Researcher: The target is an RNA-binding protein, possibly a single domain of it: MGDLWLGNIDEDTTDDEIREFLCKYGFPSFDSIKRVPGTGERPAAVVTFDSVEPHVLRRFQPRLHNMLWKDRKLVVQVMPERHEH

The starting binder is an antibody Fv: VH: EVQLVQSGAEVKKPGASVKVSCKASGYSLGQYIIHWVRQAPGQGLEWIGGILPAIGKLFYRRKFQGRVTMTADTSTSTVYMELSSLRSEDTAVYYCARSLGNKFYLDYWGQGTLVTVSS VL: DVQVTQSPSSLSASVGDRVTITCRSSESLLDSDGNNQLSWYLHKPGKAPQLLIYEASNRASGVPDRFSGSGSGTDFTLTISSLQPEDFATYYCQQGYDYPWTFGQGTKVEIK

Here is the predicted structure of the unmutated complex.
């Protein structure tokens, strides 16, 4: 299971738009998405991939990070694995 | 002024549970994760886990899975950590601390809560 | 798990001394953004730990200029350029690259 932090996502950007965008750049379709409101910060989302490990997500992350998308510089970060070792 | 204020010291018997609170003030919980870190007597710091209250996302260290529960009450800006099936080796000072969700360091810490587990 | 190890475990120093503490990680802490996920904390008995340095080299807000961090990958250093009376404490490094987050065993800086 892997979690991806997507920062600088407009609150009006739909879940489907995010899914389509990530899939366009090689990510599988995410299994869940949750929006994190931006209190004094730009809105963000956390996307979860049940069957994708963080090390795989880290291989894709550089493709998107700092990309200009919908007139905003996208922040893409692989969150640390929540599962223990 | 950012502050994390924790509940008071607890004395427990083995097998009991303890619930420690951490009340945030001076900022909105927003995109912040509240983490829990403990320090046993004479030992270093040990990360337990964390919660991102805005979305209810939980991060537990494997060692504590099954014994730890983290919850949040966003209406009171308070996060809780409950540790069950207490053992003497759970005696420690428990700290809450925060990070921004996309940052990986702890910028503000609570004052700590001593939990003593003794027969 | 990623392990971090500090050196030395303790040291004695005088006010005005230059102090250097090292932290070595079992794995590289350099993320794909070029950030080293290593932070340093100061901890005094009976008080909350205090963030000093984040992302290897950035001073946290309100931290005096005498504190500096350096290093990349697996080897990191905290330097106190001129030790002050309030700097006698235990110092911890922490990796934030992967869960579980782990701390060094601590370096106790004592007055000589």
């Amino acid at each position: 299971m892997g979690d991806l932090w997507l920062g600088n996502i407009d609150e009006d950007t739909t879940d489907d738009e995010i899914r389509e965008f990530l899939c366009k750049y090689g990510f599988p379709s995410f299994d869940s998405i949750k929006r994190v409101p931006g209190t004094g910060e730009r809105p963000a989302a956390v996307v979860t991939f049940d069957s994708v490990e963080p090390h795989v997500l880290r291989r894709f992350q550089p493709r998107l990070h700092n990309m200009l998308w919908k007139d905003r510089k996208l922040v893409v970060q692989v969150m640390p694995e929540r599962h223990e070792h | 002024e950012v502050q994390l204020v924790q509940s008071g010291a607890e004395v427990k018997k083995p097998g009991a549970s303890v619930k420690v609170s951490c009340k945030a003030s001076g900022y909105s919980l927003g995109q912040y994760i509240i983490h829990w870190v403990r320090q046993a007597p004479g030992q270093g710091l040990e990360w337990i886990g964390g919660i991102l209250p805005a979305i209810g996302k939980l991060f537990y260290r494997r060692k504590f899975q099954g014994r730890v529960t983290m919850t949040a009450d966003t209406s009171t800006s308070t996060v809780y950590m409950e540790l069950s099936s207490l053992r003497s080796e759970d005696t420690a000072v428990y700290y809450c601390a925060r990070s921004l969700g996309n940052k990986f360091y702890l910028d503000y810490w609570g004052q700590g809560t001593l939990v003593t587990v003794s027969s | 798990d990623v392990q971090v190890t500090q050196s030395p475990s303790s040291l004695s120093a005088s006010v005005g001394d230059r102090v250097t503490i090292t932290c070595r990680s079992s794995e590289s802490l350099l993320d794909s953004d070029g950030n080293n996920q290593l932070s340093w904390y100061l901890h005094k008995p009976g008080k909350a730990p205090q963030l000093l340095i984040y992302e290897a080299s950035n001073r946290a807000s309100g931290v005096p200029d005498r504190f500096s961090g350096s290093g990349s990958g697996t080897d990191f250093t905290l330097t106190i350029s001129s030790l002050q009376p309030e700097d006698f404490a235990t110092y911890y490094c922490q990796q934030g690259y992967d869960y579980p987050w782990t701390f060094g065993q601590g370096t106790k800086v004592e007055i000589k």

Where do they meet?

Modeller: The site spans strands bearing Asp3, Trp5, Lys34, Val36 and Gln77, helical Arg58, and loops including the tail around Pro80. Binder residues always carry VH or VL here, unprefixed residues are the target's, and numbering is sequential along each chain. All structures and binding effects are computed, and none has been tested experimentally.

Researcher: Each round mutates the parent sequence, the best so far. What do VH Q31N and VH F104G do?

Modeller: The pair scores below the parent sequence. VH Gln31 lies against Trp5 and Val36 and hydrogen-bonds to the backbone of Val36, Pro37 and Arg42, while VH Phe104 meets Pro80. Shorter side chains may not reach, but the mutant has no reliable pose to confirm that.

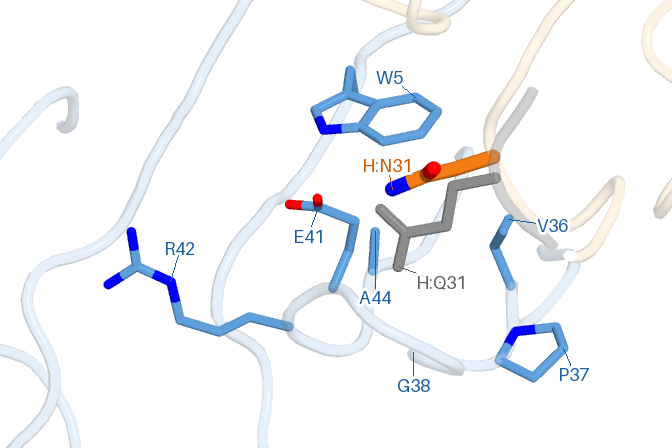
VH Q31N near Trp5, Val36 and Arg42, with the old side chain gray, the new one orange and target residues blue. Dashes in these pictures mark polar contacts in a single prediction; the description keeps to bonds found in a majority of the models.

Researcher: What about VH F59Y?

Modeller: Computed binding is essentially unchanged, so the parent sequence stays. The ring keeps Met79 and Arg82 and adds Pro80, and the tyrosine hydrogen-bonds to Asp3. The contacts don't explain why this brings no gain.

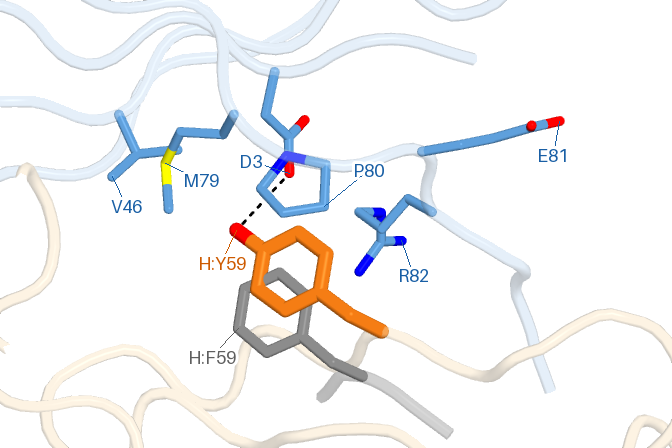
VH F59Y beside Asp3, Met79, Pro80 and Arg82.

Researcher: And VH Q31I?

Modeller: It is predicted to bind more weakly. Isoleucine lacks the amide that bonds to the target's backbone, a plausible cause, though no dependable pose emerges.

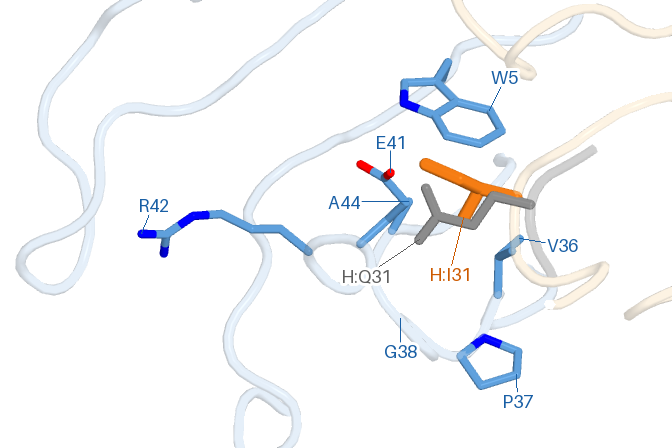
VH Q31I near Trp5, Val36 and Arg42.

Researcher: How about VH N102Y with VH F104G?

Modeller: They score about level and are not kept. VH Tyr102 retains Trp5 and trades the asparagine's hydrogen bond to Gln77 for contact with Val75, while VH Gly104 gives up Pro80. Gains and losses may cancel.

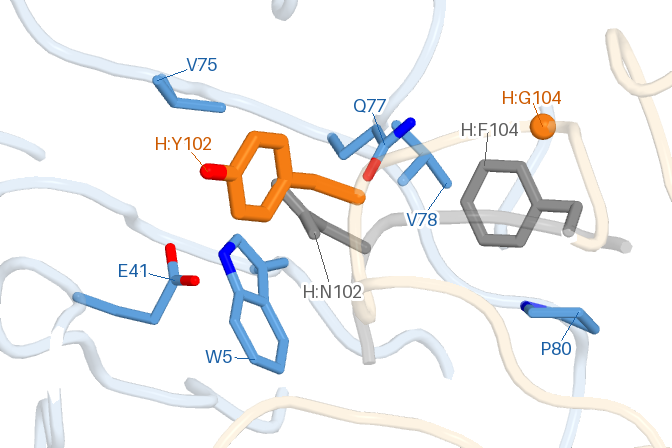
VH N102Y and VH F104G with Trp5, Val75, Gln77 and Pro80.

Researcher: What happens with VL Y97K?

Modeller: The modelled interaction hardly changes, and the parent sequence stands. Tyrosine and lysine alike only graze Arg58 and Pro80, so probably neither contributes much.

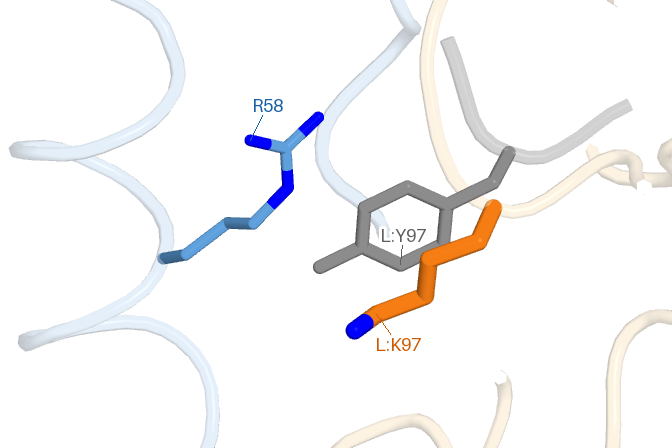
VL Y97K near Arg58.

Researcher: And VL G96F with VL Y97L?

Modeller: This design is predicted to bind more tightly and becomes the parent sequence. The old residues only brush the target, and neither replacement holds a contact. Elsewhere, VH Arg62 gains a salt bridge to Glu81, VH Asn102 a backbone hydrogen bond to Gln77, and VL Asp33 a hydrogen bond to Asn66. The benefit looks indirect, perhaps through a reshaped CDR-L3, and cannot be assigned to either mutation.

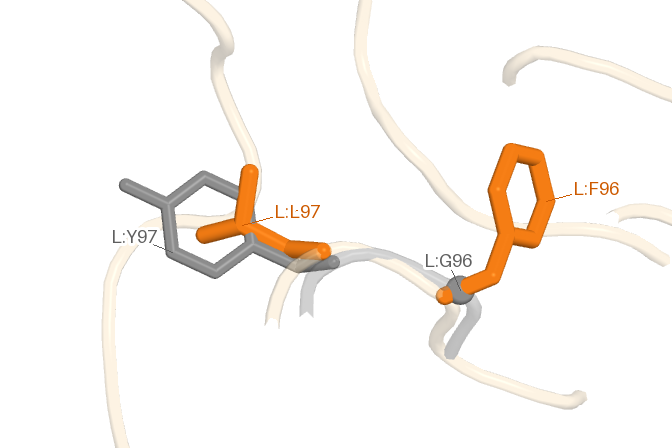
VL G96F and VL Y97L, with the old binder overlaid on the new pose.

Researcher: What does VH F59Y do in this background?

Modeller: Computed binding goes up, and the mutation is carried forward. Phenylalanine rests on Met79 and Pro80. Tyrosine keeps both, reaches Arg82, and touches and hydrogen-bonds to Asp3, whose carboxylate suits a hydroxyl donor. VH Phe104 also picks up Met79. The same bond brings no gain in the starting design, so its value apparently depends on the surrounding interface.

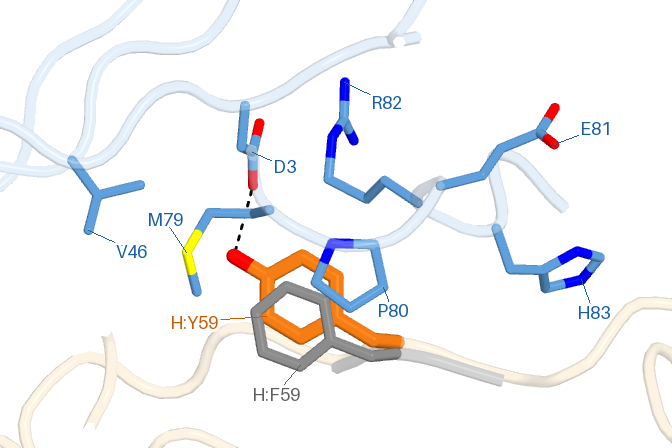
VH F59Y among Asp3, Met79, Pro80 and Arg82.

Researcher: How do VL L97W and VL W101F fare?

Modeller: They score far below the parent sequence. VL Trp97 finds no stable partner where leucine skims Arg58, VL Phe101 still meets Pro80 as tryptophan does, and VH Gln65 loses His83. These small shifts don't account for so large a drop.

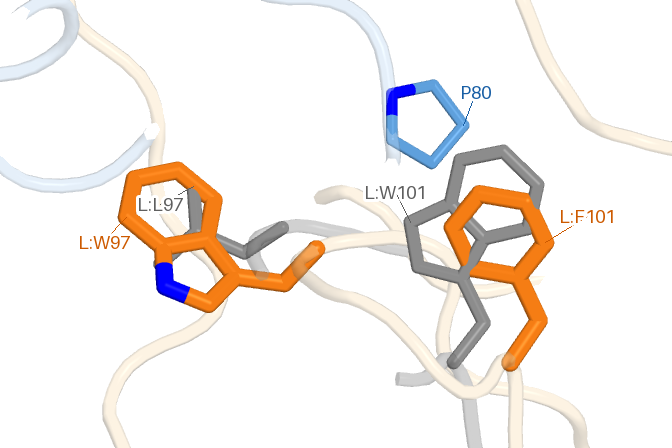
VL L97W and VL W101F with Pro80.

Researcher: And VH L29F with VL Y99D?

Modeller: The modelled interaction gets stronger, and both join the parent sequence. VL Tyr99 lies against Pro80 and Glu81; the aspartate keeps Pro80 and forms a salt bridge with Arg58, alongside VL Asp98. Framework VH Trp47 also reaches Pro80. Charge pairing is a likely contributor, although VH position 29, without lasting target contact before or after, could act indirectly.

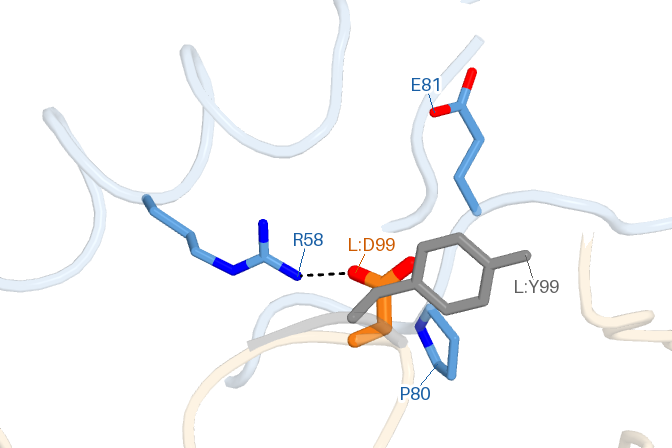
VL Y99D with Arg58, Pro80 and Glu81.

Researcher: What about the reversal, VH Y59F?

Modeller: It is inferior by the score. The ring holds Met79 and Pro80 and adds Arg82, but loses Asp3. VH Trp47 also leaves Pro80, and VH Phe104 leaves Met79. This suggests the hydroxyl helps seat the region in this background.

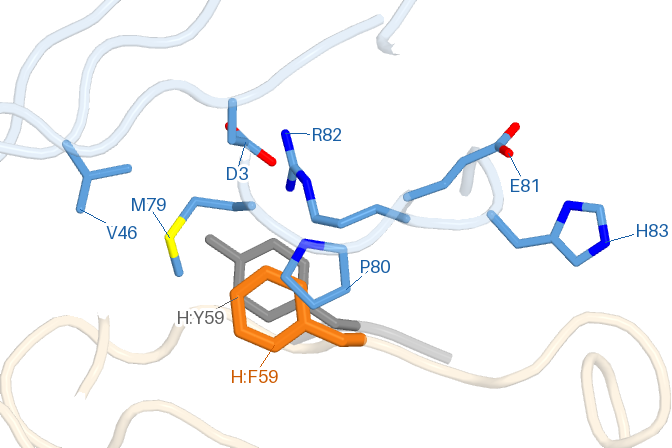
VH Y59F beside Asp3, Met79, Pro80 and Arg82.

Researcher: And VH Y59F together with VL D99A?

Modeller: Computed binding goes down sharply. Both positions still touch Pro80, but the hydrogen bond to Asp3 and the salt bridge from VL Asp99 to Arg58 disappear. The drop exceeds that of VH Y59F alone, supporting a role for the aspartate's charge.

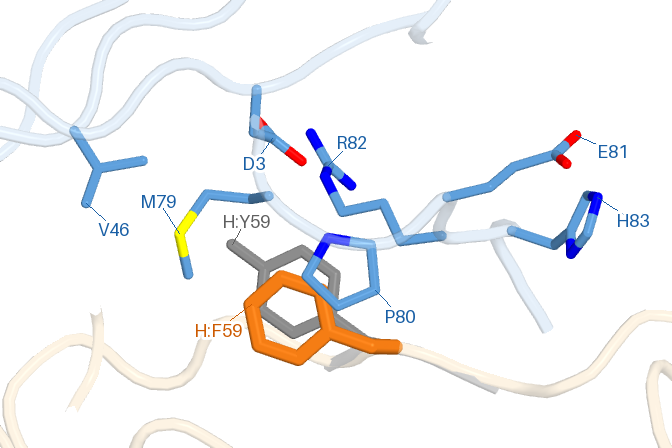
VH Y59F near Asp3, Met79 and Pro80.

Researcher: What comes of VH Q31I with VH G101M?

Modeller: The pair is predicted to bind much more weakly. VH Ile31 loses Trp5 and the bond to the Arg42 backbone, merely grazing Val36 and Pro37. VH Met101 settles on Trp5 and Val36, whereas glycine scarcely meets the target. That new hydrophobic contact apparently cannot replace the glutamine's, and may crowd the spot.

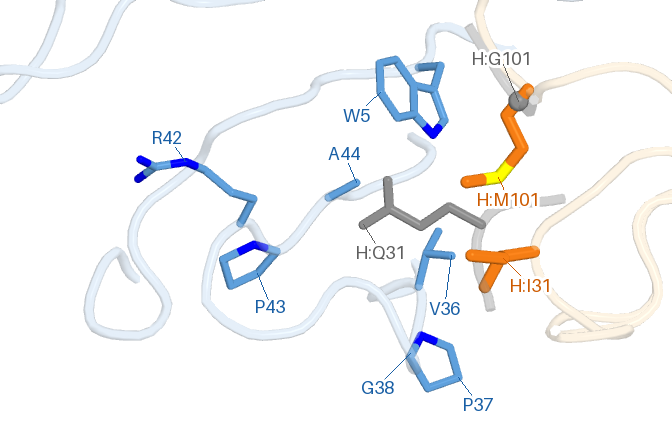
VH Q31I and VH G101M with Trp5, Val36, Pro37 and Arg42.

Researcher: How about VH L58A?

Modeller: It scores about the same and is not adopted. Leucine's contact with Glu84 gives way to a faint one with Arg82, while VH Leu52 gains Trp5 and VH Lys57 gains Arg82. A nonpolar side chain against glutamate probably offers little to lose.

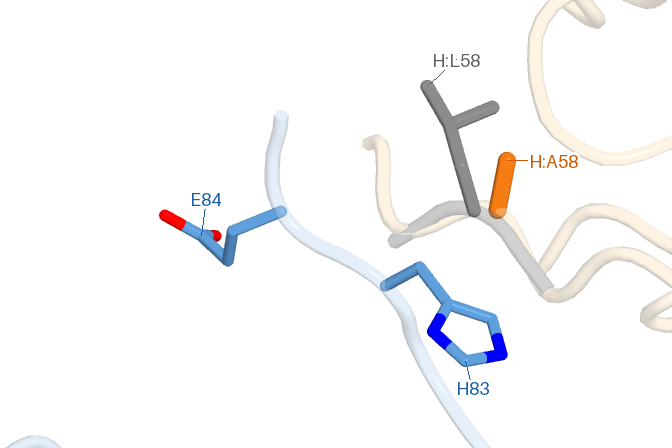
VH L58A near His83 and Glu84.

Researcher: And VH L58A with VH Y59F?

Modeller: The modelled interaction gets weaker. VH Ala58 lets go of Glu84, VH Phe59 of Asp3, and VH Trp47 of Pro80. Given the single mutations, the missing hydroxyl is the likelier cause.

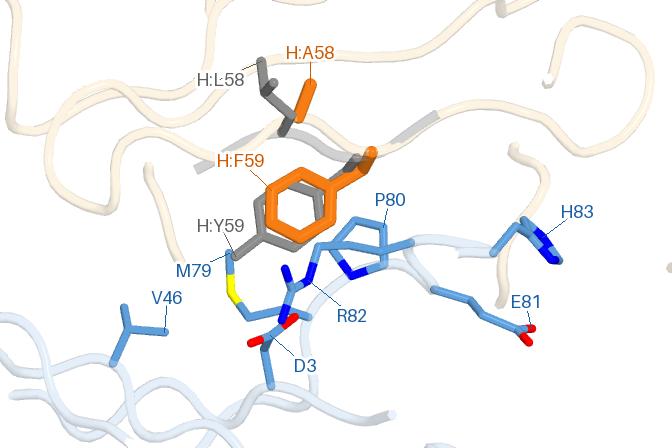
VH L58A and VH Y59F with Asp3, Met79, Pro80 and Arg82.

Researcher: What do VH Q31V and VH K57Y give?

Modeller: A design far inferior by the score. VH Val31 keeps Val36 but loses Trp5 and the Arg42 bond. VH Tyr57 spreads over Asp3, Lys34, Val46 and Arg82, giving up lysine's salt bridge to Asp3 and hydrogen bond to Thr48. Broader packing seems a poor exchange for these polar links, though the two effects can't be separated.

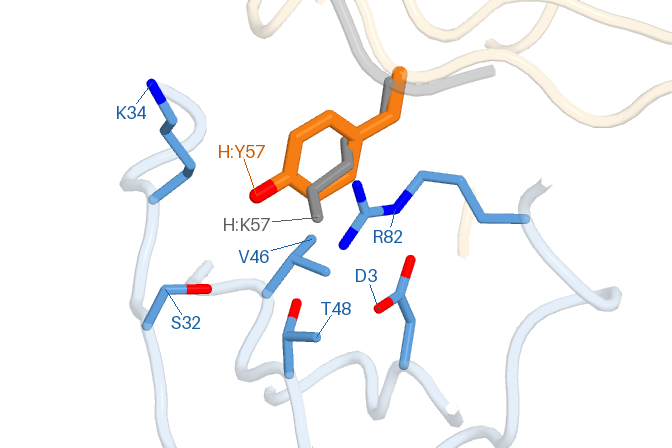
VH K57Y among Asp3, Lys34, Val46, Thr48 and Arg82.

Researcher: And VH G101L?

Modeller: Computed binding goes down steeply. Leucine presses on Trp5, which glycine only skims, while VH Gln31 loses Val36, VH Trp47 loses Pro80, and VH Asn102 loses its backbone bond to Gln77. Bulk here probably displaces neighbours or alters the CDR-H3 backbone, which would also fit the methionine round.

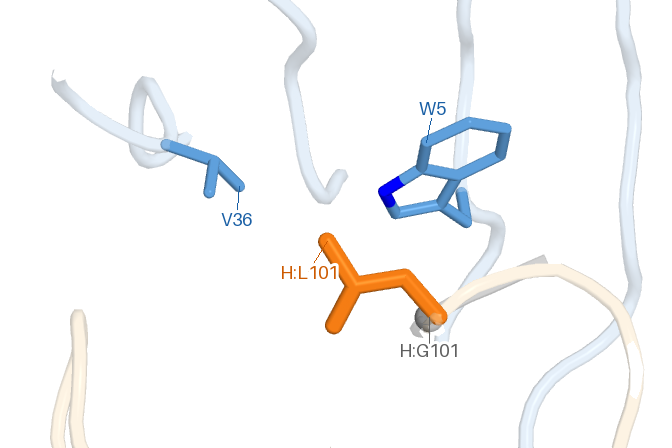
VH G101L beside Trp5 and Val36.

Researcher: Which design is best overall?

Modeller: The one carrying VH L29F, VH F59Y, VL G96F, VL Y97L and VL Y99D. It scores far above the start, with a confidently predicted interface: VH: EVQLVQSGAEVKKPGASVKVSCKASGYSFGQYIIHWVRQAPGQGLEWIGGILPAIGKLYYRRKFQGRVTMTADTSTSTVYMELSSLRSEDTAVYYCARSLGNKFYLDYWGQGTLVTVSS VL: DVQVTQSPSSLSASVGDRVTITCRSSESLLDSDGNNQLSWYLHKPGKAPQLLIYEASNRASGVPDRFSGSGSGTDFTLTISSLQPEDFATYYCQQFLDDPWTFGQGTKVEIK

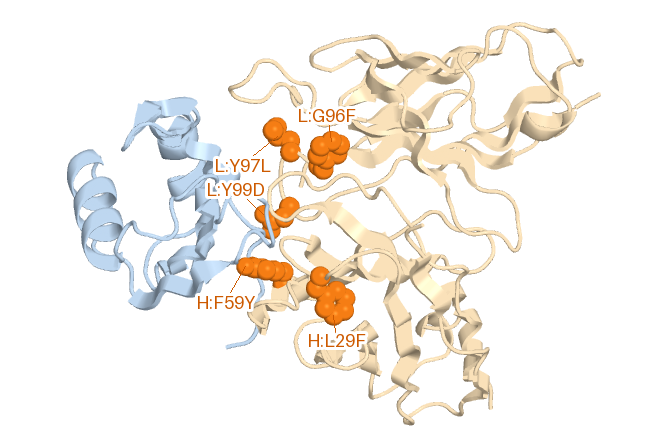
The final complex, with the target pale blue, the binder pale orange and side chains that differ from the start as orange spheres.

Researcher: What does this target want from a binder?

Modeller: The predictions favor well-placed polar groups: VH Gln31 reaching the Arg42 backbone beside Trp5 and Val36, VH Lys57 and VH Tyr59 engaging Asp3, and acidic VL Asp98 and VL Asp99 facing Arg58. Aromatic VH Trp47, VH Tyr59, VH Phe104 and VL Trp101 gather around Pro80. Hydrophobic VH Ile55 covers Val36 and Val46, and VH Asn102 holds Gln77, though no round isolates either. VL Phe96 and VL Leu97 are favored as a pair, apparently for indirect support.

The predictions argue against bulk in place of VH Gly101, shorter or nonpolar replacements for VH Gln31, combining VL L97W with VL W101F, and giving up polar links to Asp3 or Arg58, even for extra packing.